# Editing a nanobody against nucleoside-diphosphate kinase

The target is a bacterial nucleoside-diphosphate kinase: MTESILLIVKPDGMVKGLAGHVLRRFEETDLKLVGARLAKVTAQLAATHYHHLREKPFFEELINFITGKLYAGQDTVLAFAYTGEDAVRKARAIAGATNPEEADYRSIRGSFGRVTTKGVFENVVHVSSDAIEGEREIKLWFRPEEITTDLFPAVTSGGHSAWADPGGPKTRTGPWPEQNLLS

The starting nanobody, numbered sequentially like the target: EVQLVESGGGLVQPGGSLTLSCAASGFTVSSNAMAWYRQAPGKKRELVAGIYSGGGTLYMDSVKGRFTISRDNAKNSVYLQMNSLRAEDTAVYYCATSEYEEFIFFENGMDLWGQGTLVTVSS

All structures and changes in binding described here are computed predictions, not measurements.

## CDR2 and CDR3 side chains

Problem: What does Leu58Trp, a bulkier side chain in the nanobody's CDR2, do?

Solution: Predicted binding is reduced, so Leu58 stays. Neither version can be placed reliably on the target, leaving no contacts to explain why.

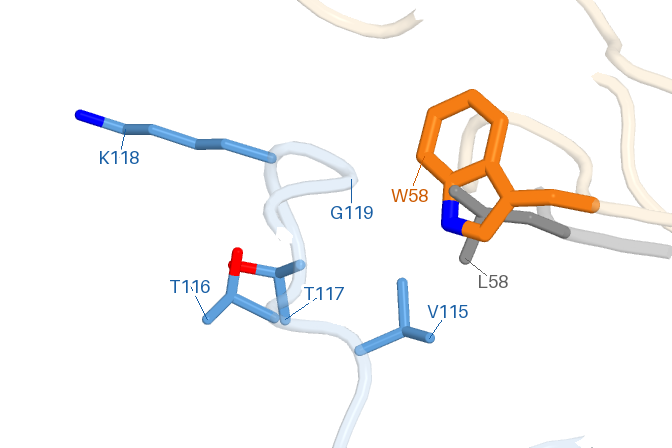
Leu58Trp near target Val115 to Gly119, with the old side chain gray, the new one orange and target residues blue. These views use one predicted model apiece and draw its polar contacts as dashes; the text follows the consensus of the predictions, so the two can differ.

Problem: What about adding a hydroxyl in CDR3 with Phe103Tyr?

Solution: The edit is predicted to be beneficial and is carried forward. The nanobody now adopts a credible pose, with Tyr103 against the target's hydrophobic, helical residues Phe58 and Leu62.

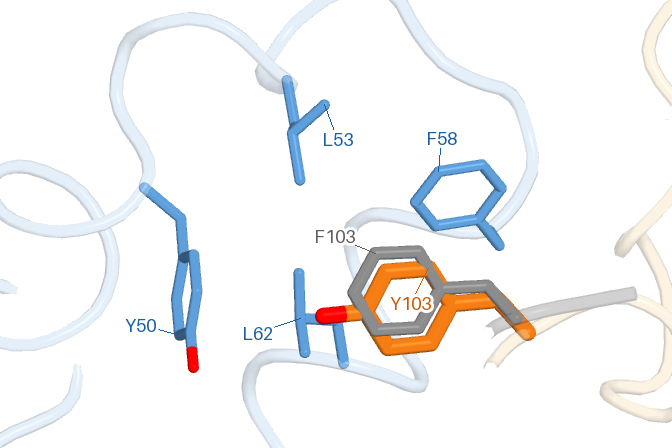
Phe103Tyr with target Tyr50, Leu53, Phe58 and Leu62.

Problem: How does Asp111Met, which removes a CDR3 charge, fare?

Solution: It is predicted to destabilize the complex greatly. Asp111 only grazes target Lys56, Pro57 and Phe58, yet with methionine the pose becomes uncertain. Attraction to the lysine may matter even without close contact.

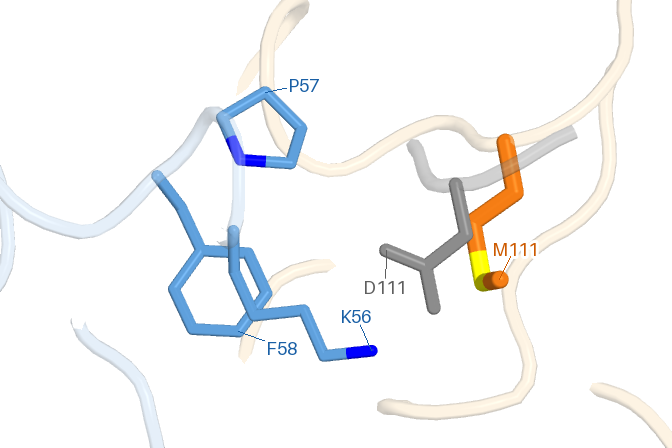
Asp111Met beside target Lys56, Pro57 and Phe58.

Problem: Does an aromatic ring, Asp111Tyr, suit the same spot?

Solution: Predicted binding is sharply reduced, again without a dependable pose. Both replacements remove the negative charge near target Lys56, a plausible shared cause. Asp111 stays.

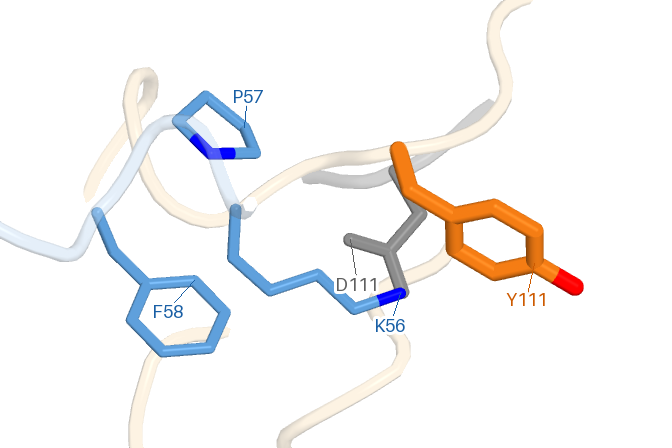
Asp111Tyr laid onto the earlier design's pose, with target Lys56, Pro57 and Phe58.

Problem: What does Leu58Trp do with Tyr103 in place?

Solution: This candidate is predicted to be neutral and is not kept. Either side chain merely brushes the target around Thr117 and Gly119. Elsewhere, binder Asn108 gains a backbone hydrogen bond to target Glu61, while binder Phe106 loses contact with target Phe65.

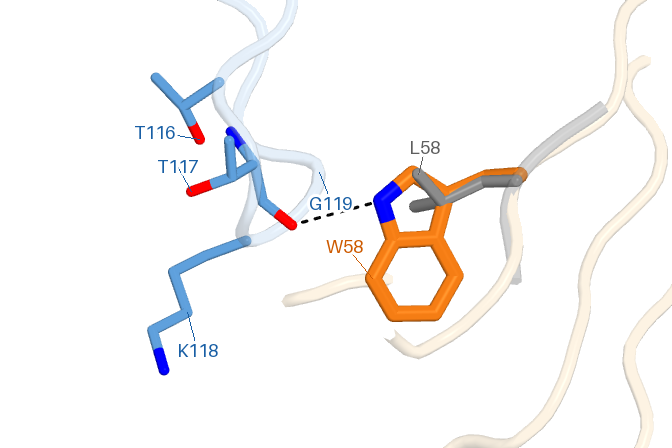
Leu58Trp alongside target Thr116 to Gly119.

## Along the CDR3 loop

Problem: What follows from Met110Pro, which restricts the backbone?

Solution: It is predicted to stabilize the complex and joins the best design so far. Both residues scarcely reach target Pro57, but binder Asp111 now rests against it. Proline may hold the loop in a useful shape, outweighing two apparent costs: binder Glu107 approaches the like-charged target Glu61, and binder Phe106 leaves target Phe65.

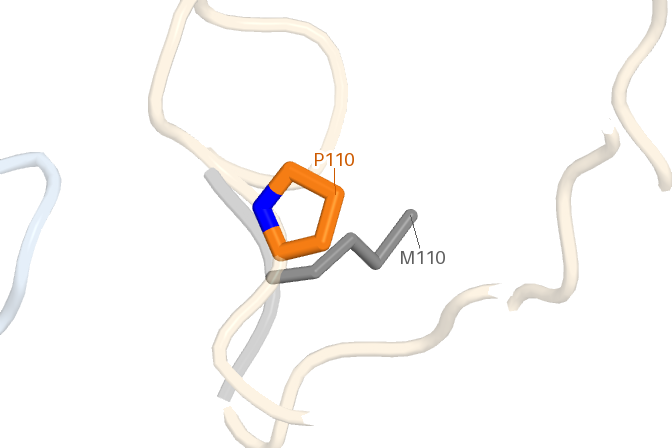
Met110Pro, with no target residue near enough to draw.

Problem: How does Phe106Leu, a smaller hydrophobic side chain, compare?

Solution: It is predicted to be deleterious, so Phe106 remains. The ring spans target Phe58, Glu61, Leu62 and Val120, whereas leucine keeps only Glu61 and Val120. It probably fills too little of this largely hydrophobic patch.

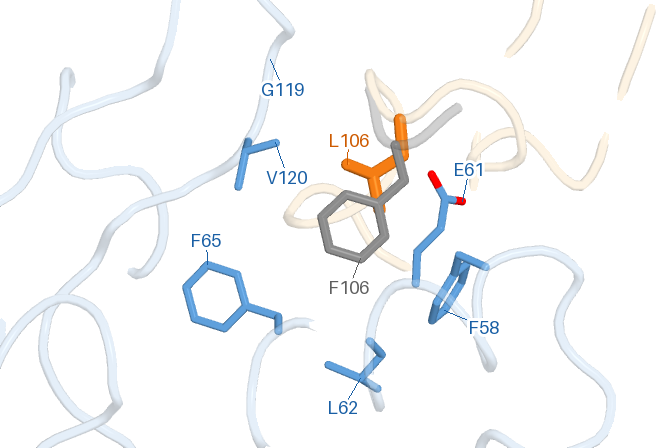
Phe106Leu among target Phe58, Glu61, Leu62, Phe65 and Val120.

Problem: What happens when Glu102Asp shortens a binder acid by one carbon?

Solution: Predicted binding is greatly reduced, and the edit is dropped. Binder Glu102 forms a salt bridge with target Lys10, hydrogen-bonds to Asn123 and lies against Thr98 and Phe121. Aspartate yields no reliable pose, suggesting that the charge needs glutamate's reach.

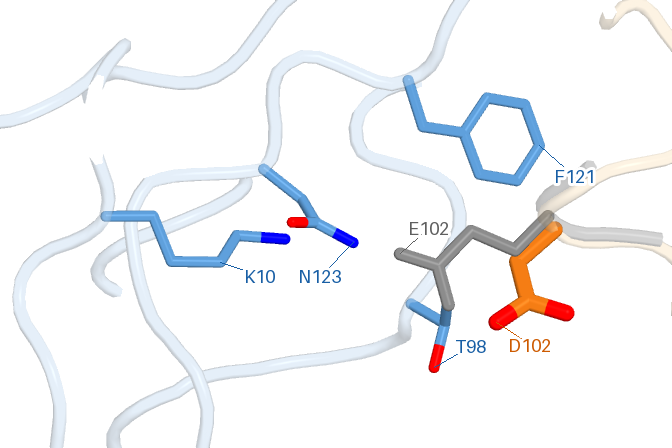
Glu102Asp with target Lys10, Thr98, Phe121 and Asn123.

Problem: And when Asp111Glu lengthens an acid by one carbon?

Solution: Predicted binding is improved, making this the best design so far. Aspartate by now has a salt bridge to target Lys56 and contact with Pro57. Glutamate keeps both and also nestles against Lys56 and Phe58, so its length seems to add packing while preserving the charge pair.

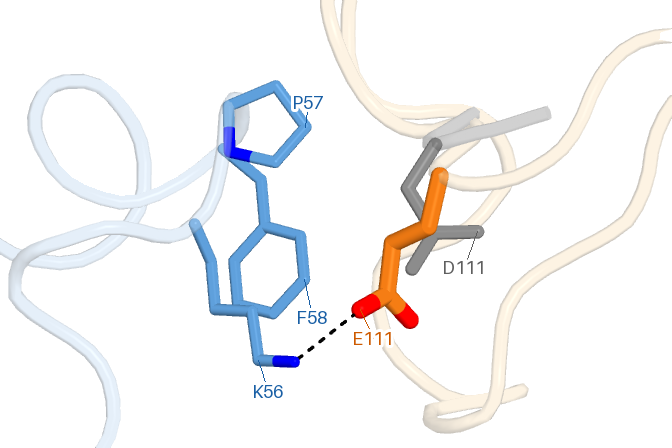
Asp111Glu next to target Lys56, Pro57 and Phe58.

Problem: What if Glu101Ser and Glu102Tyr replace two adjacent binder acids together?

Solution: The pair is predicted to be strongly deleterious and is discarded. Binder Glu101 had touched target Phe121, close to the target's own Glu102, while binder Glu102 held target Lys10 and Asn123. The candidate has no trustworthy pose. Losing the salt bridge is a likely cause, though the edits' effects cannot be separated.

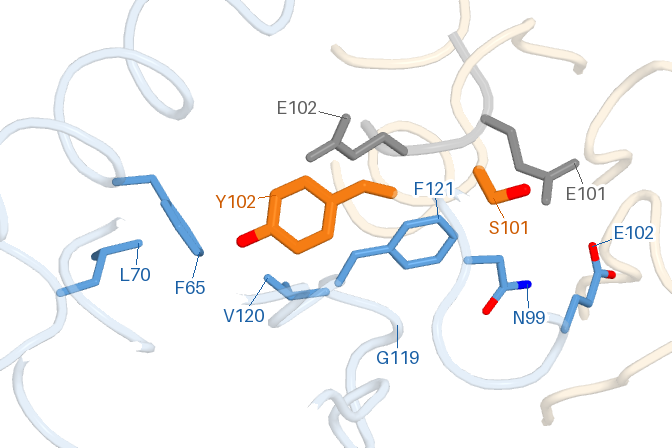
Glu101Ser and Glu102Tyr laid onto the earlier design's pose, near target Asn99, Glu102, Val120 and Phe121.

Problem: Does removing a hydroxyl through Tyr100Phe matter?

Solution: Predicted binding is essentially unchanged, and Tyr100 stays. Both rings sit against target Leu53, Lys56 and Phe58, so the hydroxyl appears dispensable.

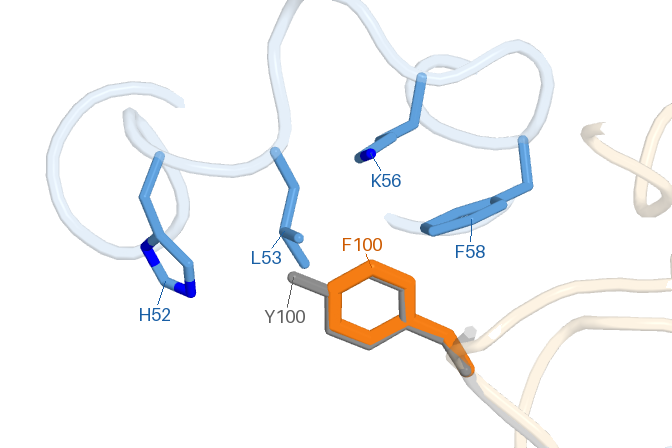
Tyr100Phe with target His52, Leu53, Lys56 and Phe58.

Problem: What does shortening another acid, Glu107Asp, do?

Solution: It is predicted to be neutral and is not adopted. The backbone hydrogen bond to target Glu61 survives, which may explain the tolerance, although aspartate puts its charge close to that same acid.

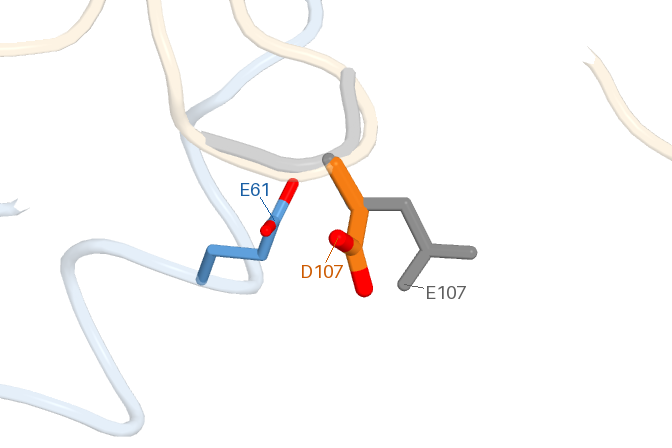
Glu107Asp beside target Glu61.

## The target's strands and nearby helices

Problem: How do Tyr52Phe in CDR2 and Phe105Gly in CDR3 act together?

Solution: They are predicted to stabilize the complex, and both are kept. Either ring at position 52 meets target Phe121. Phe105 had leaned on target Gly119, whereas glycine only skims that area.

Elsewhere, binder Leu58 gains packing with target Val115, and binder Phe106 regains target Phe65. A backbone hydrogen bond to target Glu102 passes from binder Gly54 to Gly56. The loops may settle more snugly, but neither edit can be credited alone.

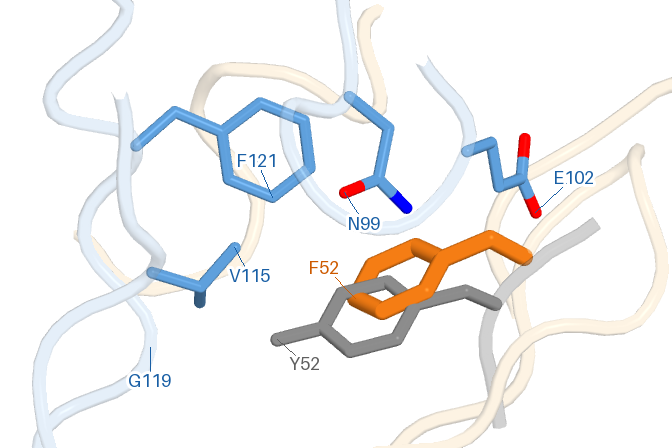
Tyr52Phe with target Asn99, Glu102, Val115, Gly119 and Phe121.

Problem: What does reversing an earlier edit, with Tyr103Phe, do now?

Solution: Predicted binding is about the same, so Tyr103 is retained. Both rings contact target Phe58 and Leu62. These contacts do not explain why tyrosine was favored earlier; perhaps the hydroxyl matters less once the surrounding interface has changed.

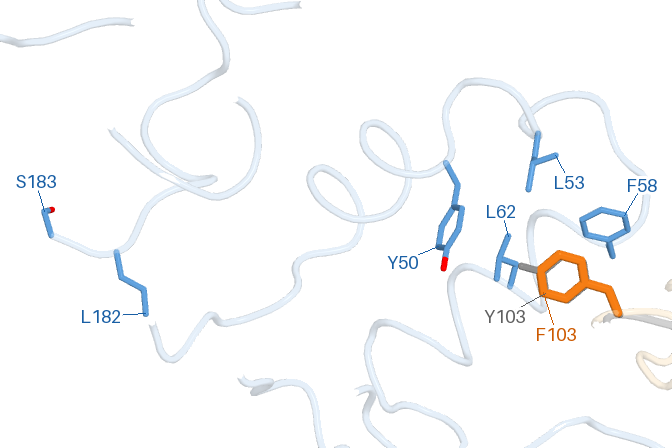
Tyr103Phe among target Tyr50, Leu53, Phe58 and Leu62.

Problem: What comes of trading a ring for an acid with Tyr100Asp?

Solution: The edit is predicted to destabilize the complex and is left out. Aspartate gains a salt bridge to target Lys56 and still touches Phe58, but gives up the ring's packing on Leu53 and Lys56. Binder Glu111 also loses its packing against that lysine, while binder Asp61 picks up target Thr117. The new charge pair apparently cannot repay the lost packing.

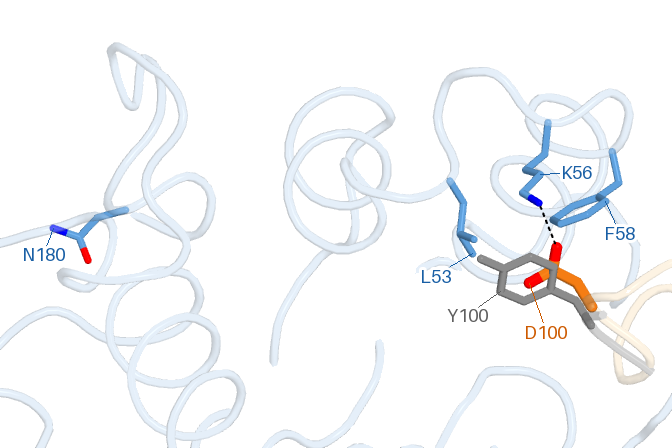
Tyr100Asp near target Leu53, Lys56 and Phe58.

Problem: How does the opposite kind of trade, Glu101Trp, fare?

Solution: It is predicted to be highly deleterious, so Glu101 stays. Tryptophan removes the like-charge pairing with target Glu102, keeps Phe121 and adds Thr98 and Asn99. However, binder Glu102 loses its salt bridge to target Lys10 and its hydrogen bond to Asn123. The bulky ring probably dislodges its neighbor.

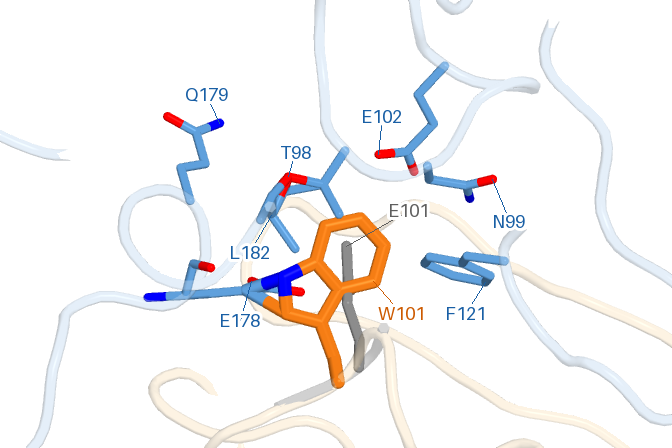
Glu101Trp with target Thr98, Asn99, Glu102 and Phe121.

## The whole interface

The best design overall carries Tyr52Phe, Phe103Tyr, Phe105Gly, Met110Pro and Asp111Glu. Its predicted binding is greatly improved over the start, and its interface is modelled with confidence.

Its sequence: EVQLVESGGGLVQPGGSLTLSCAASGFTVSSNAMAWYRQAPGKKRELVAGIFSGGGTLYMDSVKGRFTISRDNAKNSVYLQMNSLRAEDTAVYYCATSEYEEYIGFENGPELWGQGTLVTVSS

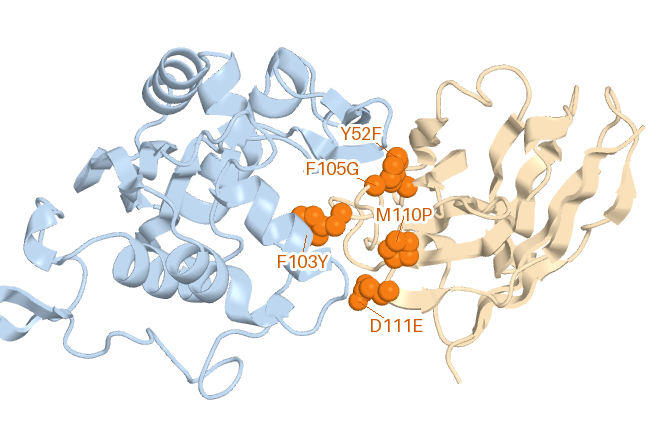
The final complex, with the target pale blue, the binder pale orange and side chains that differ from the start as orange spheres.

The predictions favor an interface carried mainly by CDR3, with two glutamates reaching target lysines: binder Glu102 to Lys10, and binder Glu111 to Lys56. They also favor aromatic rings at binder positions 100, 103 and 106, around target Phe58. Tyrosine and phenylalanine both serve at 100 and, in the final setting, at 103.

In support, binder Glu107 and Asn108 make backbone hydrogen bonds with target Glu61, while CDR2's Phe52 and Leu58 cover target Phe121 and Val115. Proline is favored at binder position 110, as is Phe52 combined with Gly105.

In the binder, the predictions argue against shortening Glu102, removing the charge at 111, or giving up the rings at 100 and 106. They also disfavor tryptophan at 101, where extra packing comes at the expense of the neighboring salt bridge.